# A nanobody against a SiaC family protein

The starting design was a 114-residue nanobody (VHH) set against a SiaC family regulatory phosphoprotein domain-containing protein from an unclassified Candidatus Cloacimonadota organism. All structures and binding effects here were computed, not measured.

Target: MEPYILTATKYTPYIELDLNMGTLKIIGDSYPENALELYQPLFTKIDVYFAEKIQILDIYLQIDYLNTSSSKMLIDFFTKLSEYFDKGNQISAIWKYPEDDEDYREQCMMFLEEAHFPYQLVGSAY

Starting nanobody: QVQLVESGGGLVQAGGSLRLSCAASGSILSILRRGWYRQAPGKQRELVAAISFSGATLYADSVKGRFTLSRDNAKNTVYLQMNSLKPEDTAVYYCNVVLDDPYWGQGTQVTVSS

Backbone model:
Amino acid sequence: MEPYILTATKYTPYIELDLNMGTLKIIGDSYPENALELYQPLFTKIDVYFAEKIQILDIYLQIDYLNTSSSKMLIDFFTKLSEYFDKGNQISAIWKYPEDDEDYREQCMMFLEEAHFPYQLVGSAY
Amino acid sequence: QVQLVESGGGLVQAGGSLRLSCAASGSILSILRRGWYRQAPGKQRELVAAISFSGATLYADSVKGRFTLSRDNAKNTVYLQMNSLKPEDTAVYYCNVVLDDPYWGQGTQVTVSS
């Protein structure tokens, strides 16, 4: 099975979903004109992935900016992941952020505070 | 750059035990998952056991109850204790860590004879 890959643009992040490894990474800024069009195909693949049996998904996030529509999609996504986690799936996430940006760190925490799955928020010099 | 050093493979009779280890070094902060995969000749690589950064473990159905994955965070090392080995456990076992990308060891041969 080949990975699902979207290359980054000026306005959209790099996205890689590898269901053989059970990994998802999203790297870059997200301010698309149509966040649903960008994210819904990814979410559909993840819904199918969790439909048949207990699965593992490790999520790597390195997102420095999210527009309002992307933020809503990510919140909805984390809610759905929490539901899958509650069913016994092994889900975990790491979100890397610029270590000097405390305001952004707090924004990331707002997305993660309702998550049921384990996560780390990691400052990095990138 | 992550570097993985595997050890503990070898030849063992059915019913026996082996303990694999995998030490990680380099840029190893923020590891999401560590584990073991295996690949028998002519088959696809398959997950054997994985442990998340939170300590949660997942085992392939074929090894549940026989294999135990553990970790020593101070040494950045994971261990796979393999008990009650069967000939179908014969494979190359690969250490794996997941950060932003997956990283793989060289693989270590495990051969279980009847």
């Amino acid at each position: 099975m080949e990975p699902y890959i979207l290359t980054a643009t000026k306005y959209t992040p790099y996205i890689e979903l590898d269901l053989n490894m059970g990994t998802l990474k999203i790297i870059g800024d997200s301010y698309p004109e149509n966040a649903l069009e960008l994210y819904q195909p990814l979410f559909t693949k993840i819904d199918v992935y969790f439909a048949e049996k207990i699965q593992i998904l490790d999520i790597y996030l390195q997102i420095d900016y999210l527009n309002t529509s992307s933020s809503k999609m990510l919140i909805d996504f984390f809610t759905k992941l929490s539901e899958y986690f509650d069913k016994g799936n092994q889900i975990s996430a790491i979100w890397k952020y610029p270590e000097d940006d405390e305001d952004y760190r707090e924004q990331c925490m707002m997305f993660l505070e309702e998550a049921h799955f384990p996560y780390q928020l990691v400052g990095s010099a990138y | 750059q992550v570097q993985l050093v595997e050890s503990g493979g070898g030849l063992v009779q059915a019913g026996g035990s082996l303990r694999l280890s995998c030490a990680a070094s380099g840029s190893i902060l923020s590891i999401l998952r560590r584990g073991w995969y295996r690949q028998a000749p002519g088959k696809q690589r398959e997950l054997v056991a994985a442990i998340s950064f939170s300590g949660a473990t997942l085992y392939a159905d074929s090894v549940k109850g026989r294999f135990t994955l553990s970790r020593d965070n101070a040494k950045n090392t994971v261990y796979l204790q393999m008990n009650s080995l069967k000939p179908e456990d014969t494979a190359v076992y690969y250490c794996n860590v997941v950060l932003d990308d997956p990283y793989w060891g060289q693989g270590t041969q495990v051969t279980v004879s009847s």

Numbering is sequential along each chain rather than by an antibody scheme. The nanobody lay mostly across the target's strands. In CDR1, L32 rested on target D58, S92, A93 and I94, and R33 made a salt bridge with target D58. In CDR2, F53 covered target S92 and P118 to Q120. CDR3 reached target K25 and Y60, while binder P102 and framework W104 met the target's loop residue M21.

Variant 1. R33Y+D100Y replaced the CDR1 arginine paired with target D58 and the CDR3 aspartate lying against target Y60. Put simply, the pair was predicted to make the binder stick much less tightly. No reliable pose emerged. Tyrosine cannot supply the salt bridge, though either change could have been responsible.

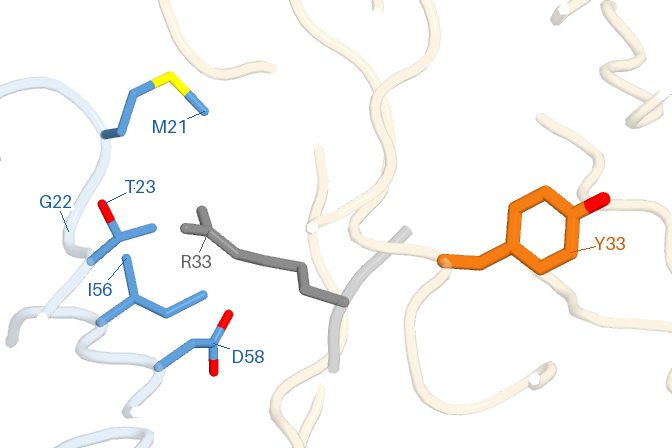
R33Y near target M21, I56 and D58, with the variant laid onto the earlier pose, the old side chain gray, the new one orange and target residues blue. Here and below, any dashes link polar atoms that lie close in one sampled model; the description keeps to bonds found in a majority of the models.

Variant 2. L32G+F53P changed the leucine on target D58 and S92 to I94, and the phenylalanine on target S92 and P118 to Q120. The predicted effect on binding was strongly negative. The binder found no dependable placement, probably because two large hydrophobic contacts were stripped away at once.

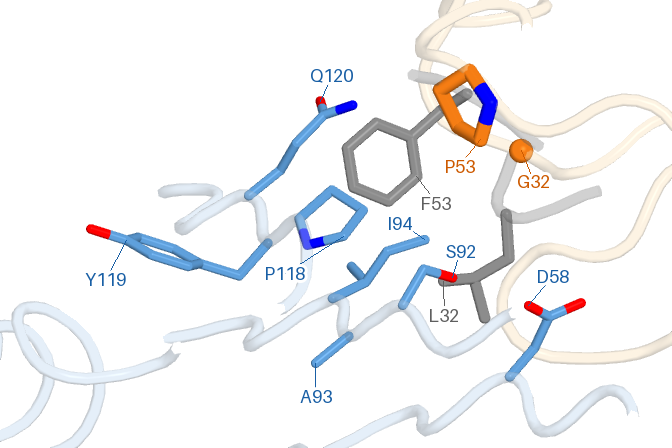
L32G and F53P with target D58, S92 to I94 and P118 to Q120.

Variant 3. S52Y+D100L altered a CDR2 serine with no steady target contact and the aspartate beside target Y60. Under these changes, computed affinity fell sharply. With no trustworthy pose to inspect, crowding by the tyrosine and loss of the acid both remained possible causes.

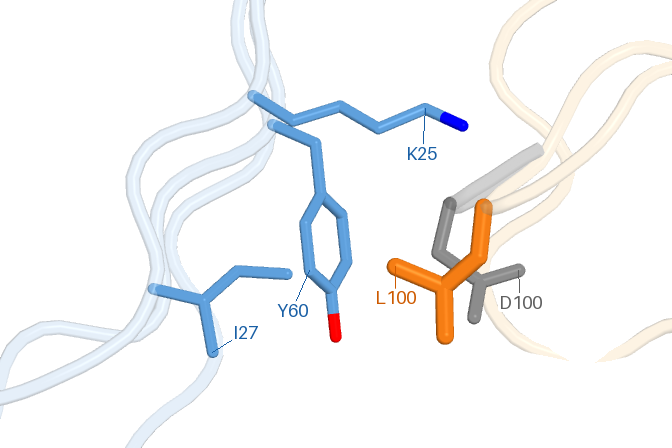
D100L with target K25, I27 and Y60.

Variant 4. F53H+N96E+V98Y replaced the phenylalanine over target P118 to Q120 and two CDR3 residues that grazed target M21, with V98 also brushing target T23. This binder was predicted to hold on far less tightly. Its placement was uncertain. A smaller, more polar ring may suit position 53 poorly, but the added charge and bulk in CDR3 could also have mattered.

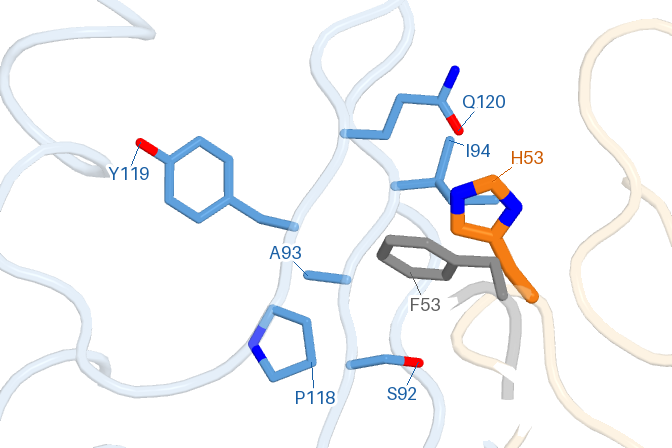
F53H with target S92 to I94 and P118 to Q120.

Variant 5. A50P+L58M changed two CDR2 residues, an alanine without steady contact and a leucine against target I56 and Q90. The modelled effect on binding was negative. Both new residues touched target I56, M58 did not keep the Q90 contact, and a few contacts appeared elsewhere. These did not explain the decline, though proline may have strained the binder's backbone.

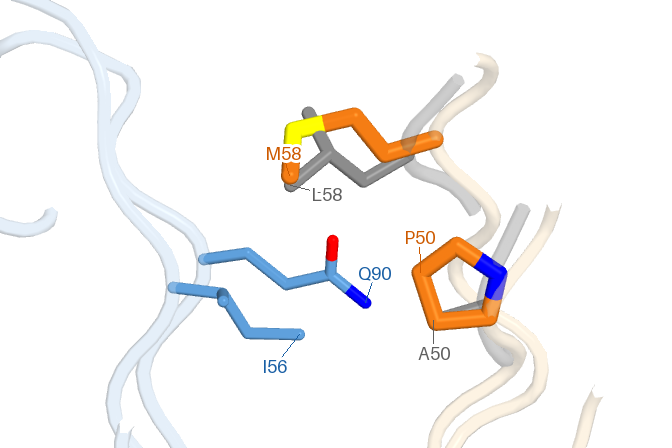
A50P and L58M with target I56 and Q90.

Variant 6. R33Q+A56E replaced the arginine bridging to target D58 and a CDR2 alanine that skimmed target Q90. Predicted affinity moved steeply downward, and no credible pose was found. Removing a positive charge while adding a negative one plausibly suited the surface around target D58 poorly. The starting design remained the best so far.

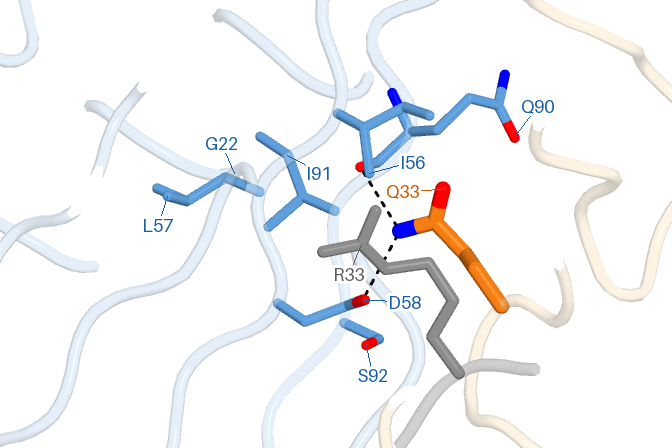
R33Q with target I56, D58, Q90 and S92.

Variant 7. S30D+D100E+D101N changed a CDR1 serine on target I94, the aspartate on target Y60, and an aspartate that paired with target K25 but lay near the like-charged target E16. Put simply, the trio was predicted to tighten binding. D30 formed a salt bridge with target K96. E100 stayed on target Y60 and hydrogen-bonded through backbone to target K25, which N101 also hydrogen-bonded. The new ion pair and relief of repulsion near E16 may both have helped. This became the best design so far.

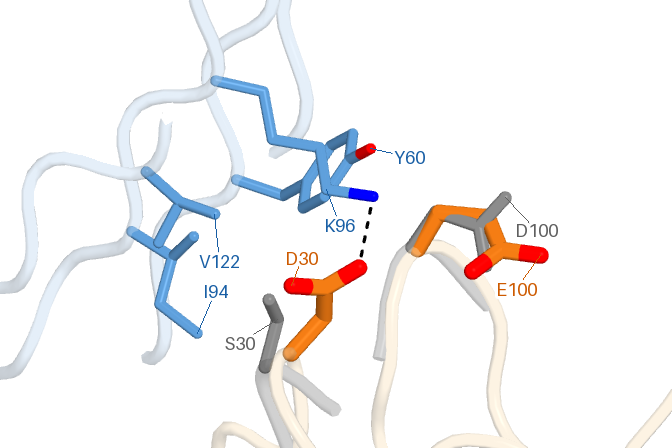
S30D and D100E with target Y60, I94, K96 and V122.

Variant 8. L58V+L99Q changed the leucine on target I56 and a CDR3 leucine that scarcely reached target Y60. The computed effect on binding was positive. The new residues touched the same partners, while binder F53 gained target I94 and E100 gained target I27. Binder D30 and P102 lost some packing. A small shift in seating may have helped, though neither change could be credited alone. Both were carried forward.

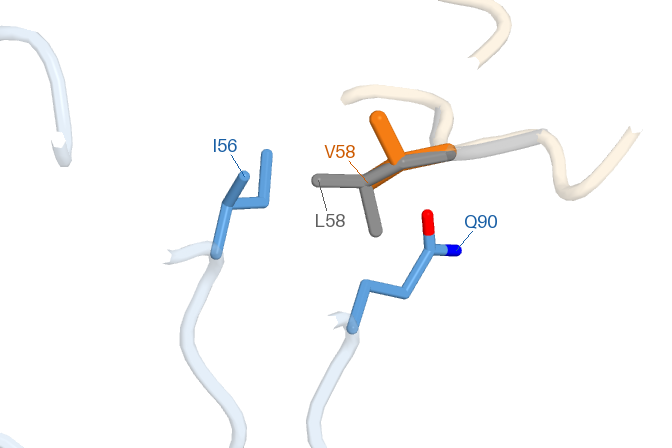
L58V with target I56 and Q90.

Variant 9. S54R+E100Q replaced the CDR2 serine on target P118 and the glutamate at target K25, I27 and Y60. Under this pair, predicted affinity dropped a long way. The binder took a different pose, with R54 lacking steady contact and Q100 only brushing target I94, K96 and V122. Either the arginine's bulk or the lost acid may have unseated it.

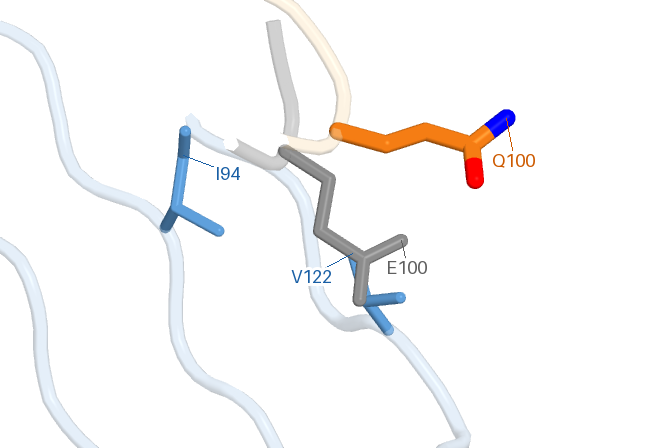
E100Q with target I94 and V122, the old binder laid onto the variant's pose.

Variant 10. L29D+P102L changed a CDR1 leucine with no steady contact and a CDR3 proline that by now only grazed target M21. The binder was predicted to stick more tightly. L102 settled against target M21, D29 lightly touched target Q120 and V122, and binder V98 gained target D58. Better hydrophobic cover of the methionine was a plausible contributor. This became the best design so far.

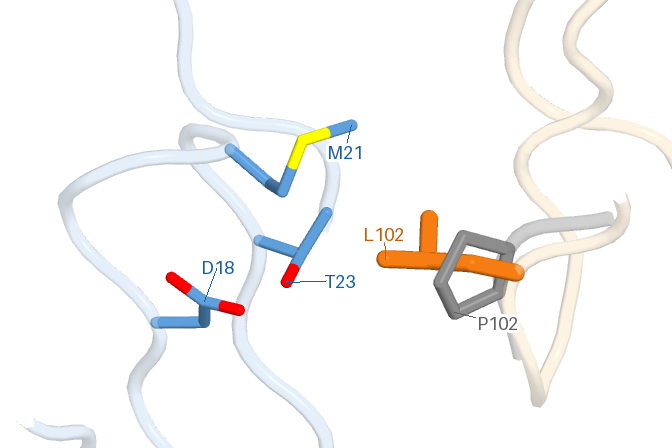
P102L with target D18, M21 and T23.

Variant 11. D30E+L32I altered the aspartate paired with target K96 and the leucine spanning target D58 to Y60, A93 and I94. The predicted effect on binding was severely negative. E30 traded the salt bridge for a backbone hydrogen bond to target Q120, I32 lay only on target S92, and binder F53 lost target A93 and I94. Isoleucine branches closer to the backbone and may not have fitted the leucine's place.

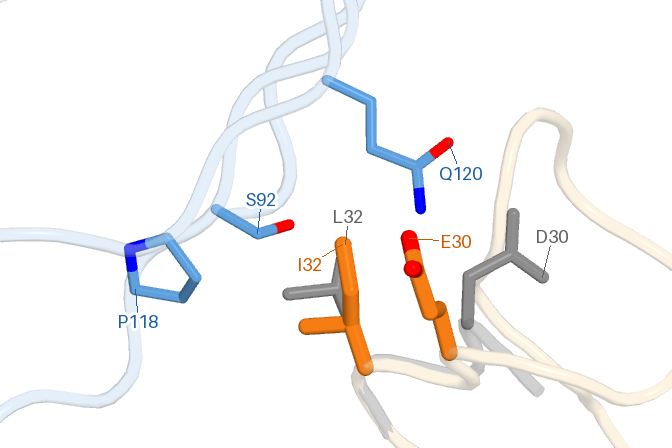
D30E and L32I with target S92, P118 and Q120, the old binder laid onto the variant's pose.

Variant 12. A56M+V58P+E100L changed the alanine near target Q90, the valine on target I56 and the glutamate at target K25, I27 and Y60. Modelled affinity moved far downward. L100 kept the glutamate's contacts, and M56 and P58 both reached target Q90. However, binder R33 and T57 lost their hydrogen bonds to that glutamine, so a distorted CDR2 was one possible cause.

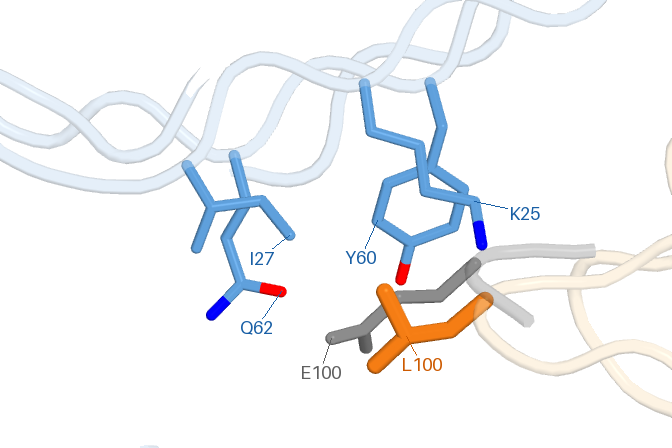
E100L with target K25, I27, Y60 and Q62.

Variant 13. D30T+N96D replaced the aspartate on target I94, K96 and V122 and the asparagine just touching target M21. Put simply, predicted binding became much weaker. T30 kept only target V122, D96 still grazed target M21, and both hydrogen bonds to target Q90 disappeared. The missing K96 salt bridge was a likely cost, although the acid at binder position 96 may have added to it.

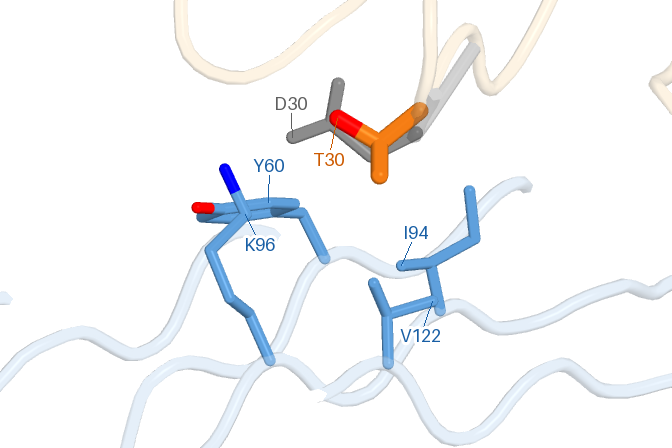
D30T with target Y60, I94, K96 and V122.

Variant 14. S54D+L102K changed the serine on target P118 and the leucine on target M21. The computed effect on binding was about neutral. D54 stayed on target P118. K102 kept target M21 and added a salt bridge to target D18 and a hydrogen bond to target T23, while binder F53 lost target A93. The cost of taking charged groups out of water may have offset the new bonds. Neither change was kept.

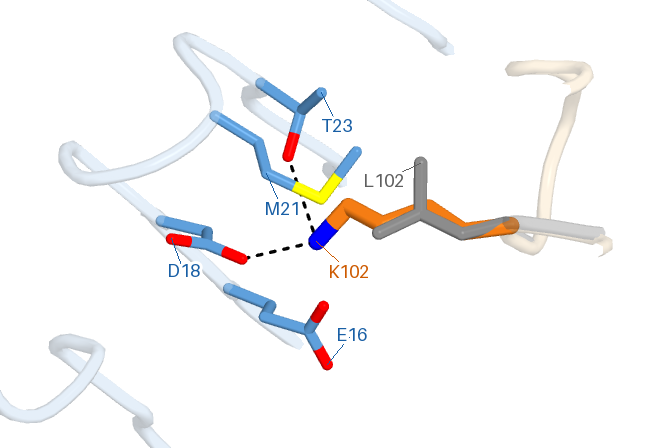
L102K with target E16, D18, M21 and T23.

Variant 15. R33Q+E100D replaced the arginine bonded to target D58 and Q90 and shortened the glutamate on target I27 and Y60. Under these changes, expected affinity fell heavily. Q33 hydrogen-bonded to target D58 and the M21 backbone but could form no salt bridge, and D100 no longer reached target I27. The lost charge and the shorter reach may both have counted.

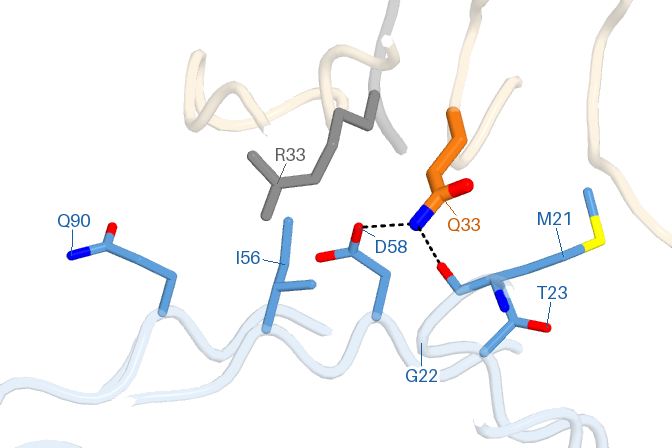
R33Q with target M21, T23, I56, D58 and Q90.

Variant 16. D30E+T57V changed the aspartate paired with target K96 and a CDR2 threonine with a backbone hydrogen bond to target Q90. The binder was predicted to stick about as tightly as before, and the pair was not kept. E30 preserved the salt bridge, and V57 preserved the backbone bond, which needs no hydroxyl. This tolerance of D30E pointed to L32I as the likelier problem in variant 11.

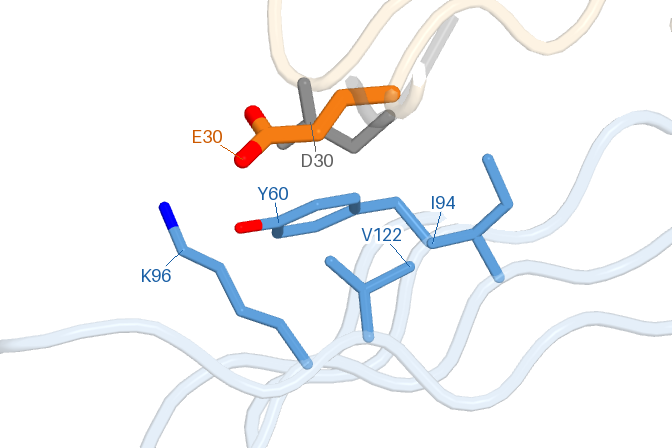
D30E with target Y60, I94, K96 and V122.

Variant 17. F53T+E100Y replaced the phenylalanine across target S92 to I94 and P118 to Q120, and the glutamate at target K25, I27 and Y60. The modelled effect on binding was strongly negative. The pose changed, leaving T53 without steady contact and Y100 over at target K96, Q120 and V122. Threonine was probably too small to replace the ring, though the tyrosine could also have displaced the binder.

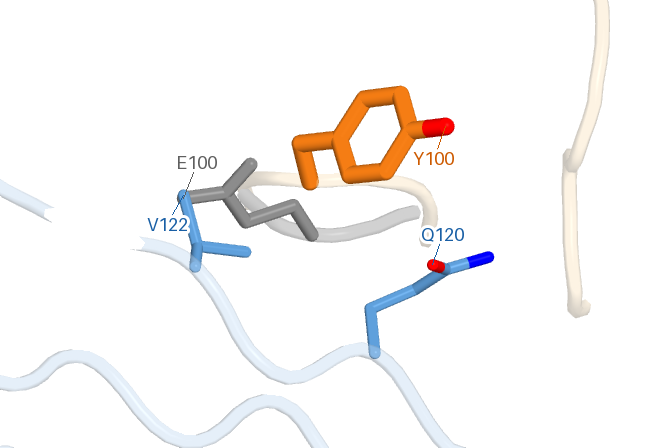
E100Y with target Q120 and V122, the old binder laid onto the variant's pose.

The best design overall was variant 10, carrying L29D+S30D+L58V+L99Q+D100E+D101N+P102L. It had a confidently modelled interface and was predicted to bind far better than the start.

Final nanobody: QVQLVESGGGLVQAGGSLRLSCAASGSIDDILRRGWYRQAPGKQRELVAAISFSGATVYADSVKGRFTLSRDNAKNTVYLQMNSLKPEDTAVYYCNVVQENLYWGQGTQVTVSS

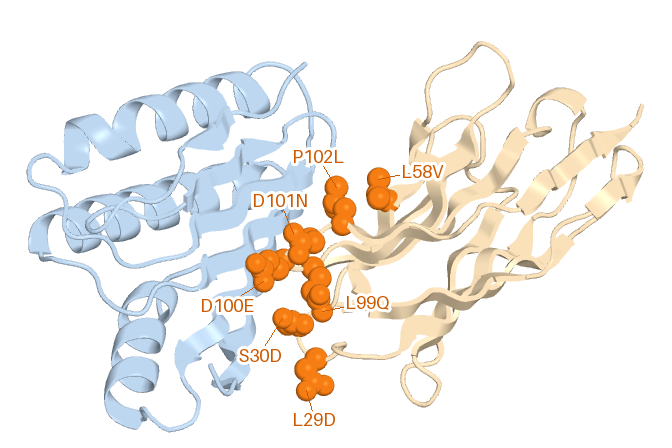
The final complex, with the target pale blue, the binder pale orange and side chains that differ from the start as orange spheres.

Every variant combined changes, so preferences at single positions remain inferences. The predictions favored a hydrophobic core of binder L32 and F53 over target A93, I94 and their neighbours, flanked by two salt bridges: binder R33 to target D58, and an aspartate or glutamate at binder position 30 to target K96. In CDR3 they favored E100 against target I27 and Y60, neutral N101 at target K25, and a long side chain at 102, leucine or lysine, over target M21. In CDR2 they favored valine at 58 on target I56 and an intact backbone bond from position 57 to target Q90.

The predictions argued against replacing binder L32, R33, F53 or E100, even conservatively. Variants with proline in CDR2, a larger residue at binder position 56 or an acid at binder position 96 also fared poorly. Extra contacts alone did not ensure better predicted binding.